Designing a minibinder for a DUF6176 family protein from Halorubellus

Target sequence: MTEVQLARCEVRSGKEDRIRDWYETLANDRFSETAASLVSEGTLTESAFLQQNEGGASYLYVLMEWTDSDDAPPSADETLAIVEEHHDVLAETLVGEDWEELEPLGHMVNPER

Starting binder: SKDLSAILYSIIYLVENSEGEEKKELFKAFREIRKAMLRPKSAEQILAELREKFAGNPVAMRAVDLIEQAVEAGAYTRREAEEFFKKLQ

All structures and binding outcomes here are predicted by a model, not measured in an experiment.

Trial 1. What do S5Q in the binder's first helix and M37V in its second do to the starting design? Result: The pair is disfavored by the calculation. Binder S5 hydrogen-bonds to target H87, while M37 only grazes target H87 and W99. Glutamine may be too long to keep that bond, but the variant cannot be placed reliably and neither change is tested alone. The starting design remains the running best.

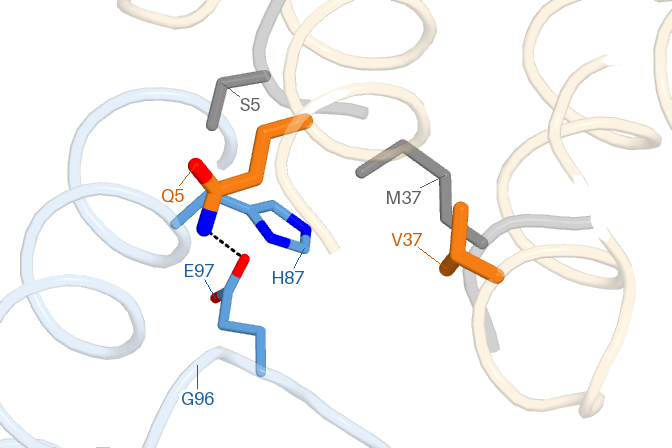
S5Q and M37V near target H87, G96 and E97, with old side chains gray, new ones orange and target residues blue. Throughout, dashed lines are the polar contacts of just the one model drawn; the text goes by what most predictions agree on, which may be fewer bonds.

Trial 2. How does the binder fare with L38S in helix 2 and V59A in helix 4? Result: It comes out far behind in the prediction. Binder L38 rests against target M64, whereas V59 has no lasting contact with the target. Serine probably covers too little of the methionine, although the binding arrangement is uncertain and V59A could weaken the binder's own fold.

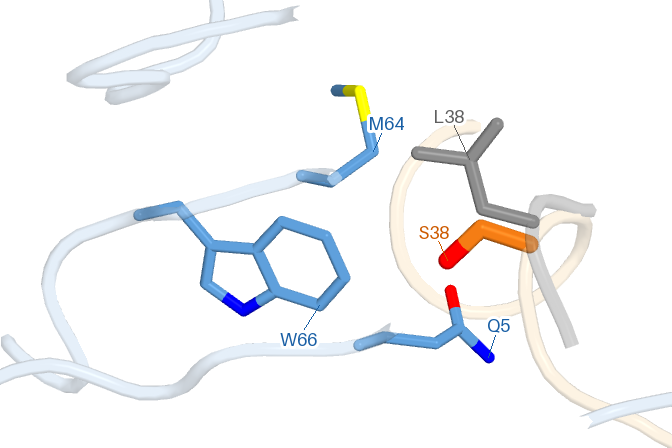
L38S laid onto the earlier pose, beside target Q5, M64 and W66.

Trial 3. What follows from L8I in helix 1 together with R34F in helix 2? Result: Predicted binding is weaker. Isoleucine keeps the leucine's contact with target H87. Phenylalanine touches target E41 and M64 but gives up the arginine's salt bridge to E41 and its contact with V83, and binder Y9 slips off target E84. The lost charge pair is a plausible cause, though it is not isolated.

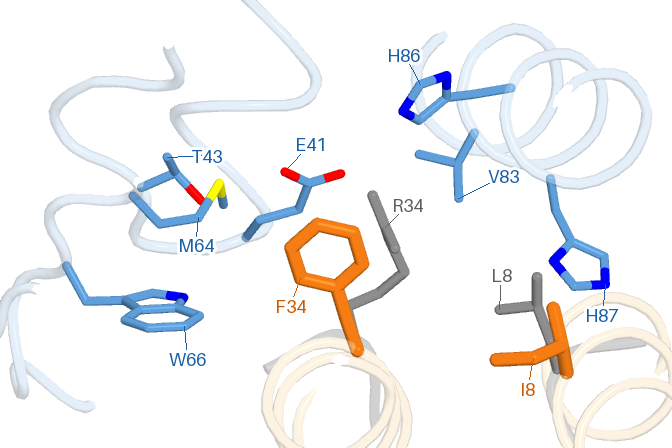
R34F and L8I among target E41, M64, V83 and H87.

Trial 4. What happens when helix 1 takes both Y9Q and V15M? Result: The variant is about level by the score and is not kept. Binder Y9 lies against target E84 and H87 and hydrogen-bonds to D88; glutamine merely brushes E84. Methionine loses the valine's contact with target L80. The binder shifts and sheds further contacts, but its K23 gains target A72 and its F27 gains G42 and T67, which may compensate.

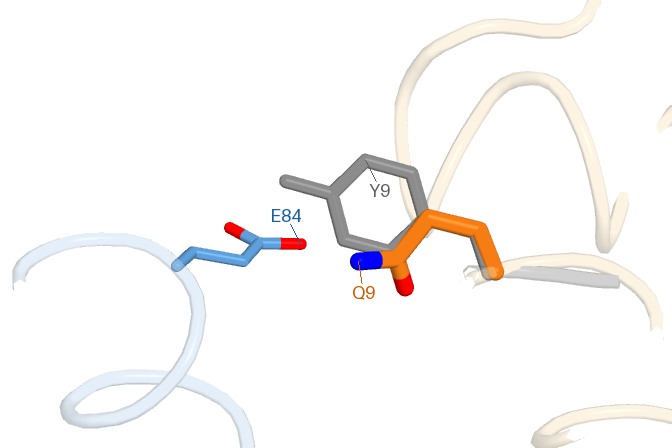
Y9Q beside target E84, with the old binder laid onto the new pose.

Trial 5. Does the charge reversal E44K in helix 3 matter? Result: The binder is less likely to bind, by the model. Neither side chain holds a contact with the target, and binder K24 and F27 actually gain contact with target P74. The contacts do not explain this outcome.

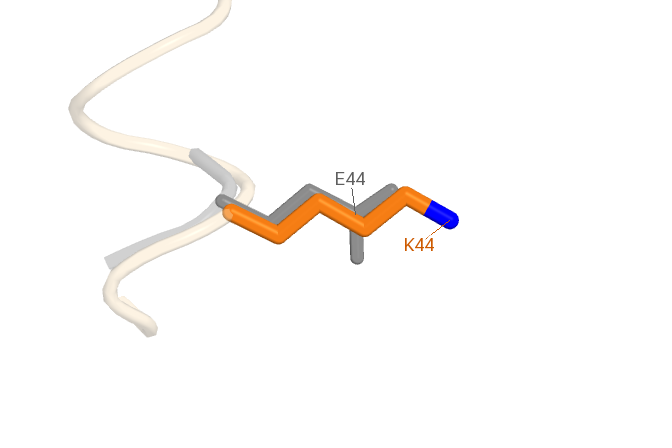
E44K, with no target residue close enough to be drawn.

Trial 6. What comes of L38R in helix 2 with Y76S in a loop? Result: The pair is strongly favored by the calculation and becomes the running best. Arginine keeps the leucine's contact with target M64 and adds W66. It also forms a salt bridge with target E41 and hydrogen bonds to T43, Q5 and the E41 backbone. Its long stem and charged tip seem to suit a patch where nonpolar and acidic groups meet. Binder position 76 is out of contact before and after, so L38R is the likelier contributor.

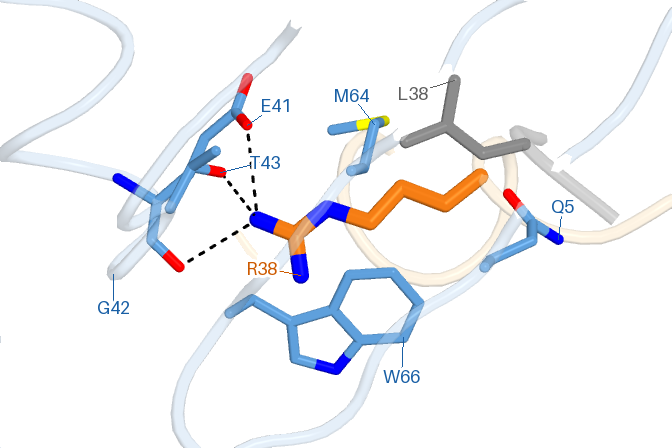
L38R among target Q5, E41, T43, M64 and W66.

Trial 7. What is the effect of R39L, at the end of helix 2? Result: Predicted binding is much weaker. Binder R39 forms salt bridges with target E3 and E101 and leans on W66. The variant has no dependable placement, but leucine cannot pair with a glutamate, so this lone change suggests that the site needs positive charge.

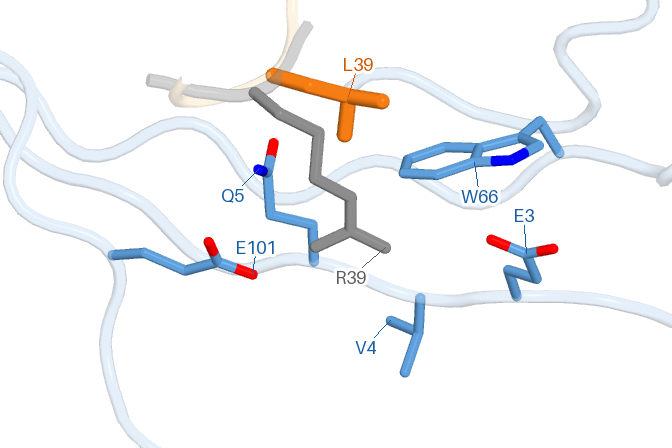
R39L laid onto the earlier pose, near target E3, W66 and E101.

Trial 8. How do R34M in helix 2 and R78Y in helix 5 compare with the running best? Result: They are far inferior by the score. Methionine still touches target E41 and V83 but loses the salt bridge to E41. Tyrosine hardly reaches target E84, with which binder R78 forms a salt bridge. Shape alone appears insufficient beside these glutamates, though the cost cannot be divided between the changes.

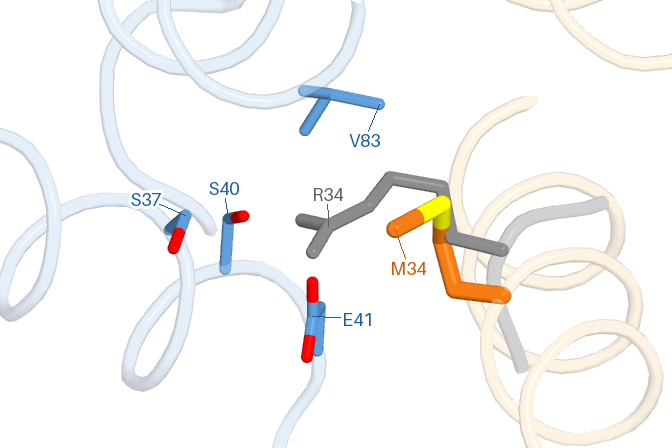
R34M beside target S37, S40, E41 and V83.

Trial 9. What if F27H accompanies R39L in helix 2? Result: The combination is heavily disfavored by the calculation. Binder F27 covers target S75, A76 and L80, a surface that polar histidine may suit less well, and no convincing complex emerges. Because R39L alone already carries a large penalty, this trial says little about F27H.

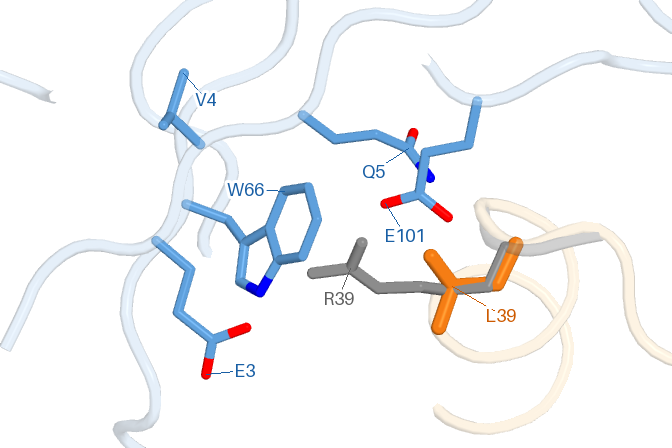
R39L laid onto the earlier pose, with target E3, Q5, W66 and E101.

Trial 10. What does R38A do on its own? Result: The binder comes out behind in the prediction. Alanine only skims target Q5 and M64, and the arginine's hydrogen bonds, salt bridge to E41 and contact with W66 are gone. With S76 still present, this supports a real contribution from binder R38.

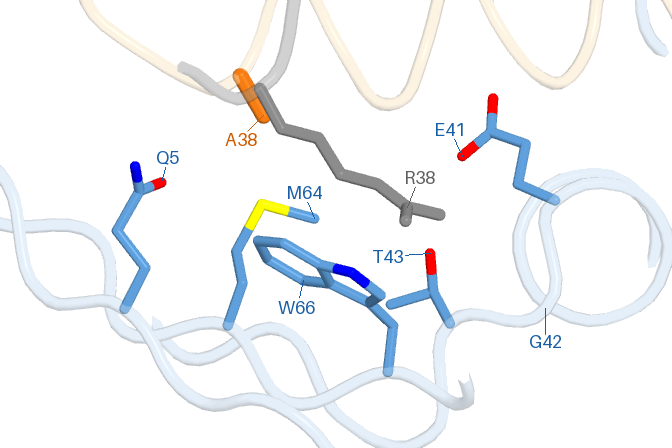
R38A facing target Q5, E41, M64 and W66.

Trial 11. How does the model treat Y9F in helix 1 with R31K in helix 2? Result: It finds the variant much less likely to bind. Phenylalanine lacks the hydroxyl that bonds to target D88. Lysine keeps the charge that binder R31 pairs with target D70, but may not reproduce its hydrogen bonds to the S40 and S69 backbones. The pose is unresolved, and since trial 4 tolerates losing the D88 bond, that loss alone is a doubtful explanation.

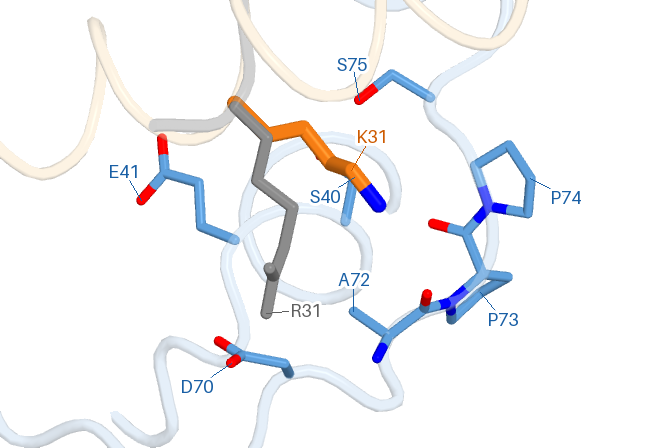
R31K laid onto the earlier pose, near target S40, D70 and A72.

Trial 12. What does R39K do at the end of helix 2? Result: It is superior by the score and joins the running best. Lysine retains the salt bridge to target E101 and the contact with W66, consistent with a need for positive charge. The bridge to target E3 disappears, as does binder R38's contact with M64, so the contacts do not account for the gain.

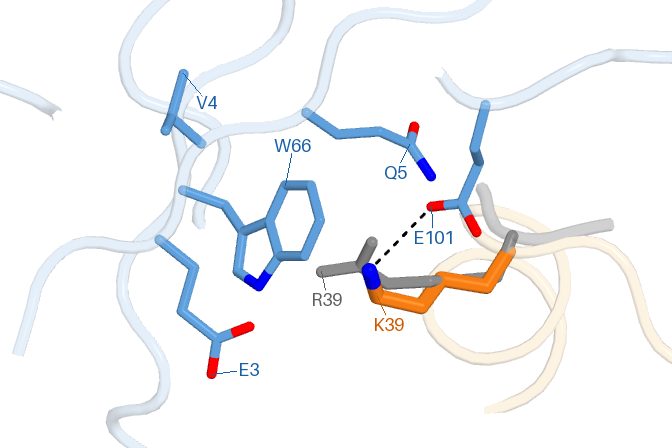
R39K near target E3, W66 and E101.

Trial 13. What happens with P40N, in the loop after helix 2, and K53I in helix 3? Result: Predicted binding weakens. Asparagine hydrogen-bonds to target E101, which proline simply touches, but binder K39 loses its salt bridge to that glutamate. Isoleucine also gives up K53's bridge to target D70. These losses may outweigh binder R38's gains at target E41 and M64.

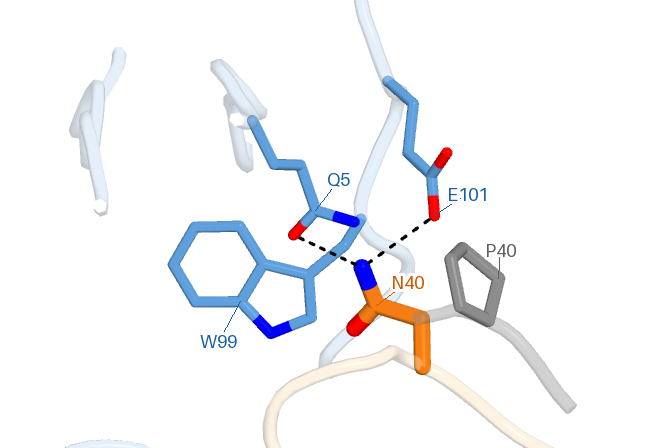
P40N beside target Q5, W99 and E101.

Trial 14. Where do S1N at the binder's N-terminus and K39M in helix 2 leave the design? Result: They leave it far behind in the prediction. Serine's faint contact with target G96 and E97 vanishes. Methionine abandons the lysine's partners, target W66 and E101, and only grazes W99 as the binder shifts. Although S1N comes with it, the outcome fits the cost of an uncharged position 39 in trial 7.

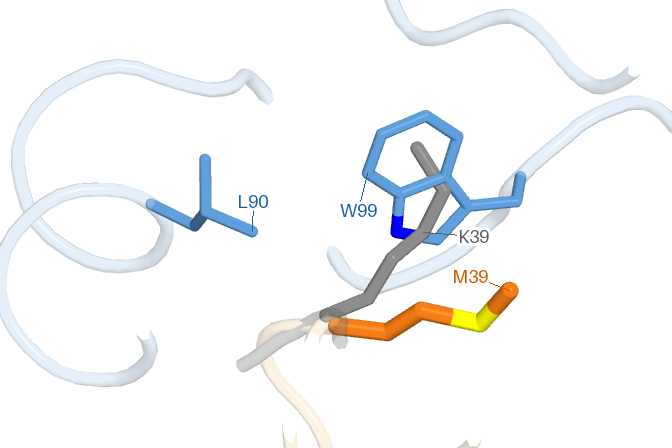
K39M near target L90 and W99, with the old binder laid onto the new pose.

Trial 15. What about I12N in helix 1 with R78Y in helix 5? Result: The calculation strongly disfavors the pair. Binder I12 and R78 both touch target E84, the arginine through a salt bridge. The variant binds in a different arrangement, with asparagine hydrogen-bonded to target S75 and tyrosine out of contact. Together the original residues may help hold the binder against this target helix.

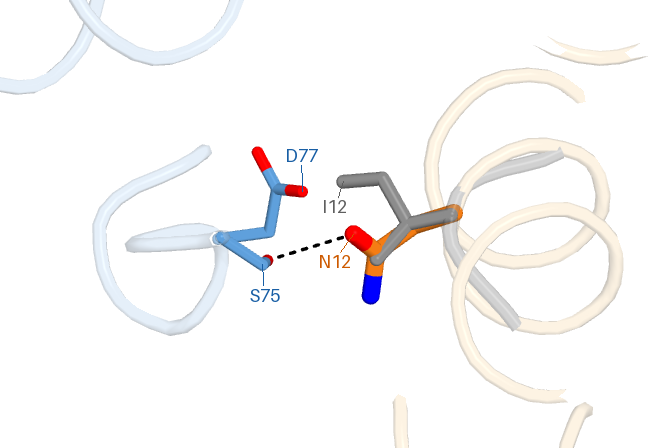
I12N near target S75 and D77, with the old binder laid onto the new pose.

Trial 16. How do Y9F and I12Q in helix 1 combine with K53I in helix 3? Result: The variant is much inferior by the score. It removes the hydroxyl that bonds to target D88, puts a polar group where isoleucine meets E84, and eliminates a charge paired with D70. With several changes and no trustworthy pose, none can be singled out.

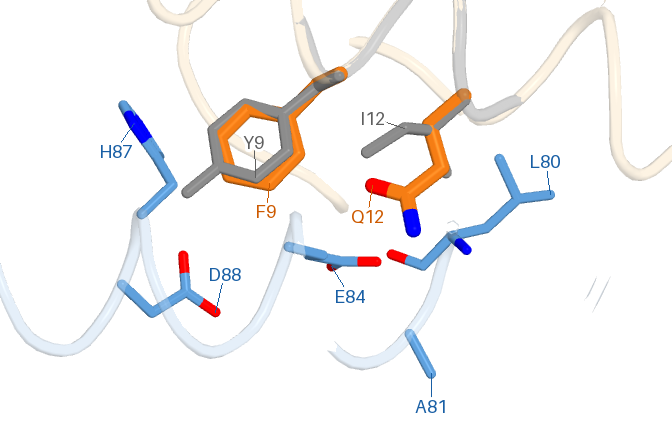
I12Q and Y9F laid onto the earlier pose, along target L80, E84, H87 and D88.

Trial 17. What is predicted for I12V with K53N, in the same helices? Result: Binding is predicted to be far weaker. Valine is nonpolar but shorter than the isoleucine that reaches target E84, and asparagine cannot form the lysine's salt bridge to D70. Either could matter, and the model settles on no clear placement.

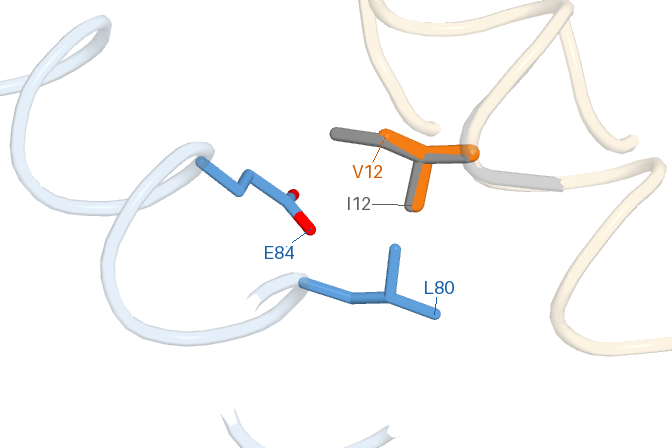
I12V laid onto the earlier pose, beside target L80 and E84.

Trial 18. What do F27E and R38Q do in helix 2? Result: They make the binder far less likely to bind, by the model. Binder F27 lies over target S75, A76, D77 and L80, where glutamate would bring negative charge near an aspartate. Glutamine lacks the reach and charge of R38, which bonds to target Q5, E41 and T43. Both explanations are tentative because the variant's position is uncertain.

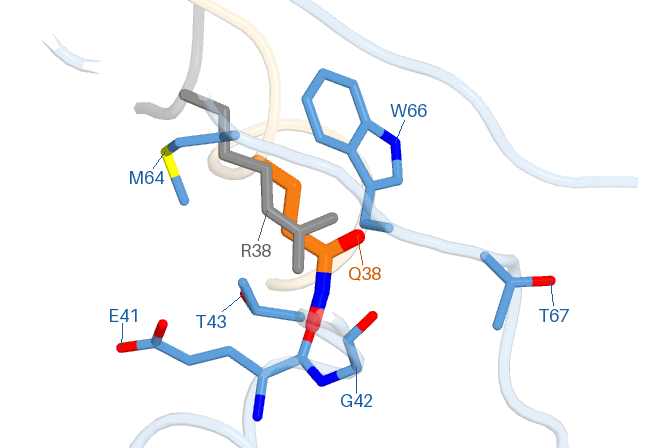
R38Q near target E41, T43, M64 and W66.

Trial 19. What follows from A36G and K39R in helix 2, with P40F in the adjoining loop? Result: The combination comes out ahead in the prediction and is kept. Binder position 36 stays out of contact. R39 retains target W66 and trades the lysine's E101 bridge for a hydrogen bond to the E41 backbone, while binder R38 exchanges its bonds to Q5 and the E41 backbone for a salt bridge with E41. Where proline touches only target E101, phenylalanine also covers Q5, A7, V62, M64 and W99. Filling this largely nonpolar strand surface probably helps, but P40F is not tested alone.

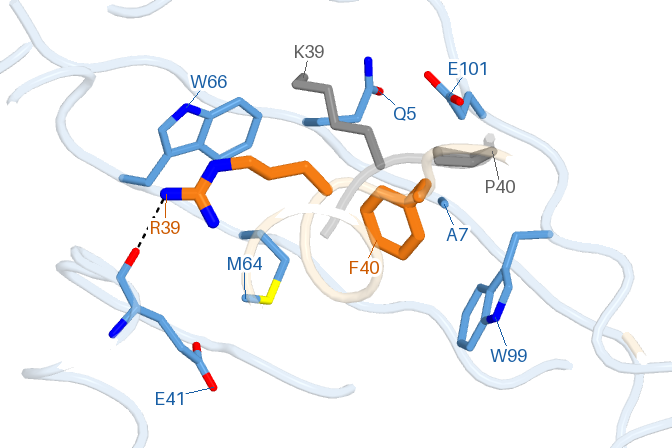
P40F and K39R among target Q5, E41, M64, W66, W99 and E101, with the old binder laid onto the new pose.

The overall best design comes from trial 19. It carries A36G, L38R, P40F and Y76S, with position 39 back at its original arginine. It is far superior to the start by the score, and its interface is predicted with confidence.

Final binder: SKDLSAILYSIIYLVENSEGEEKKELFKAFREIRKGMRRFKSAEQILAELREKFAGNPVAMRAVDLIEQAVEAGASTRREAEEFFKKLQ

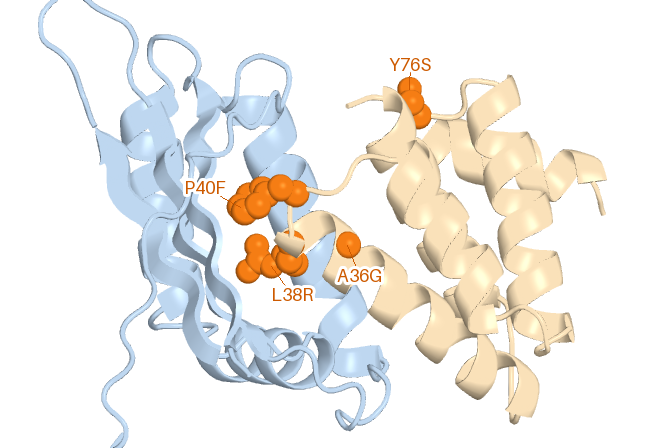
The final complex, with the target pale blue, the binder pale orange and side chains that differ from the start as orange spheres.

The predictions favor long, positively charged side chains at the end of binder helix 2, with the clearest evidence at positions 38 and 39. Arginine at 38 covers target M64 while pairing with E41 and E46. Position 39, beside target W66, takes arginine or lysine. On less direct evidence, phenylalanine at 40 suits the strand surface around target V62, M64 and W99.

The favored design also keeps binder F27 and F30 against target L80, and S5, L8, Y9 and I12 along the target helix bearing E84 and H87. Binder R34, K53 and R78 pair with target E41, D70 and E84, respectively, and R31 bonds to the S40 backbone. Where tested, these positions change only alongside others, so their individual importance is uncertain.

The predictions argue against small side chains at 38, uncharged ones at 39, and removing positive charges that face the target's acidic residues. They also advise care with shorter or polar residues at 12, polar ones at 27, and charge reversal at 44, even though that position lies outside the interface.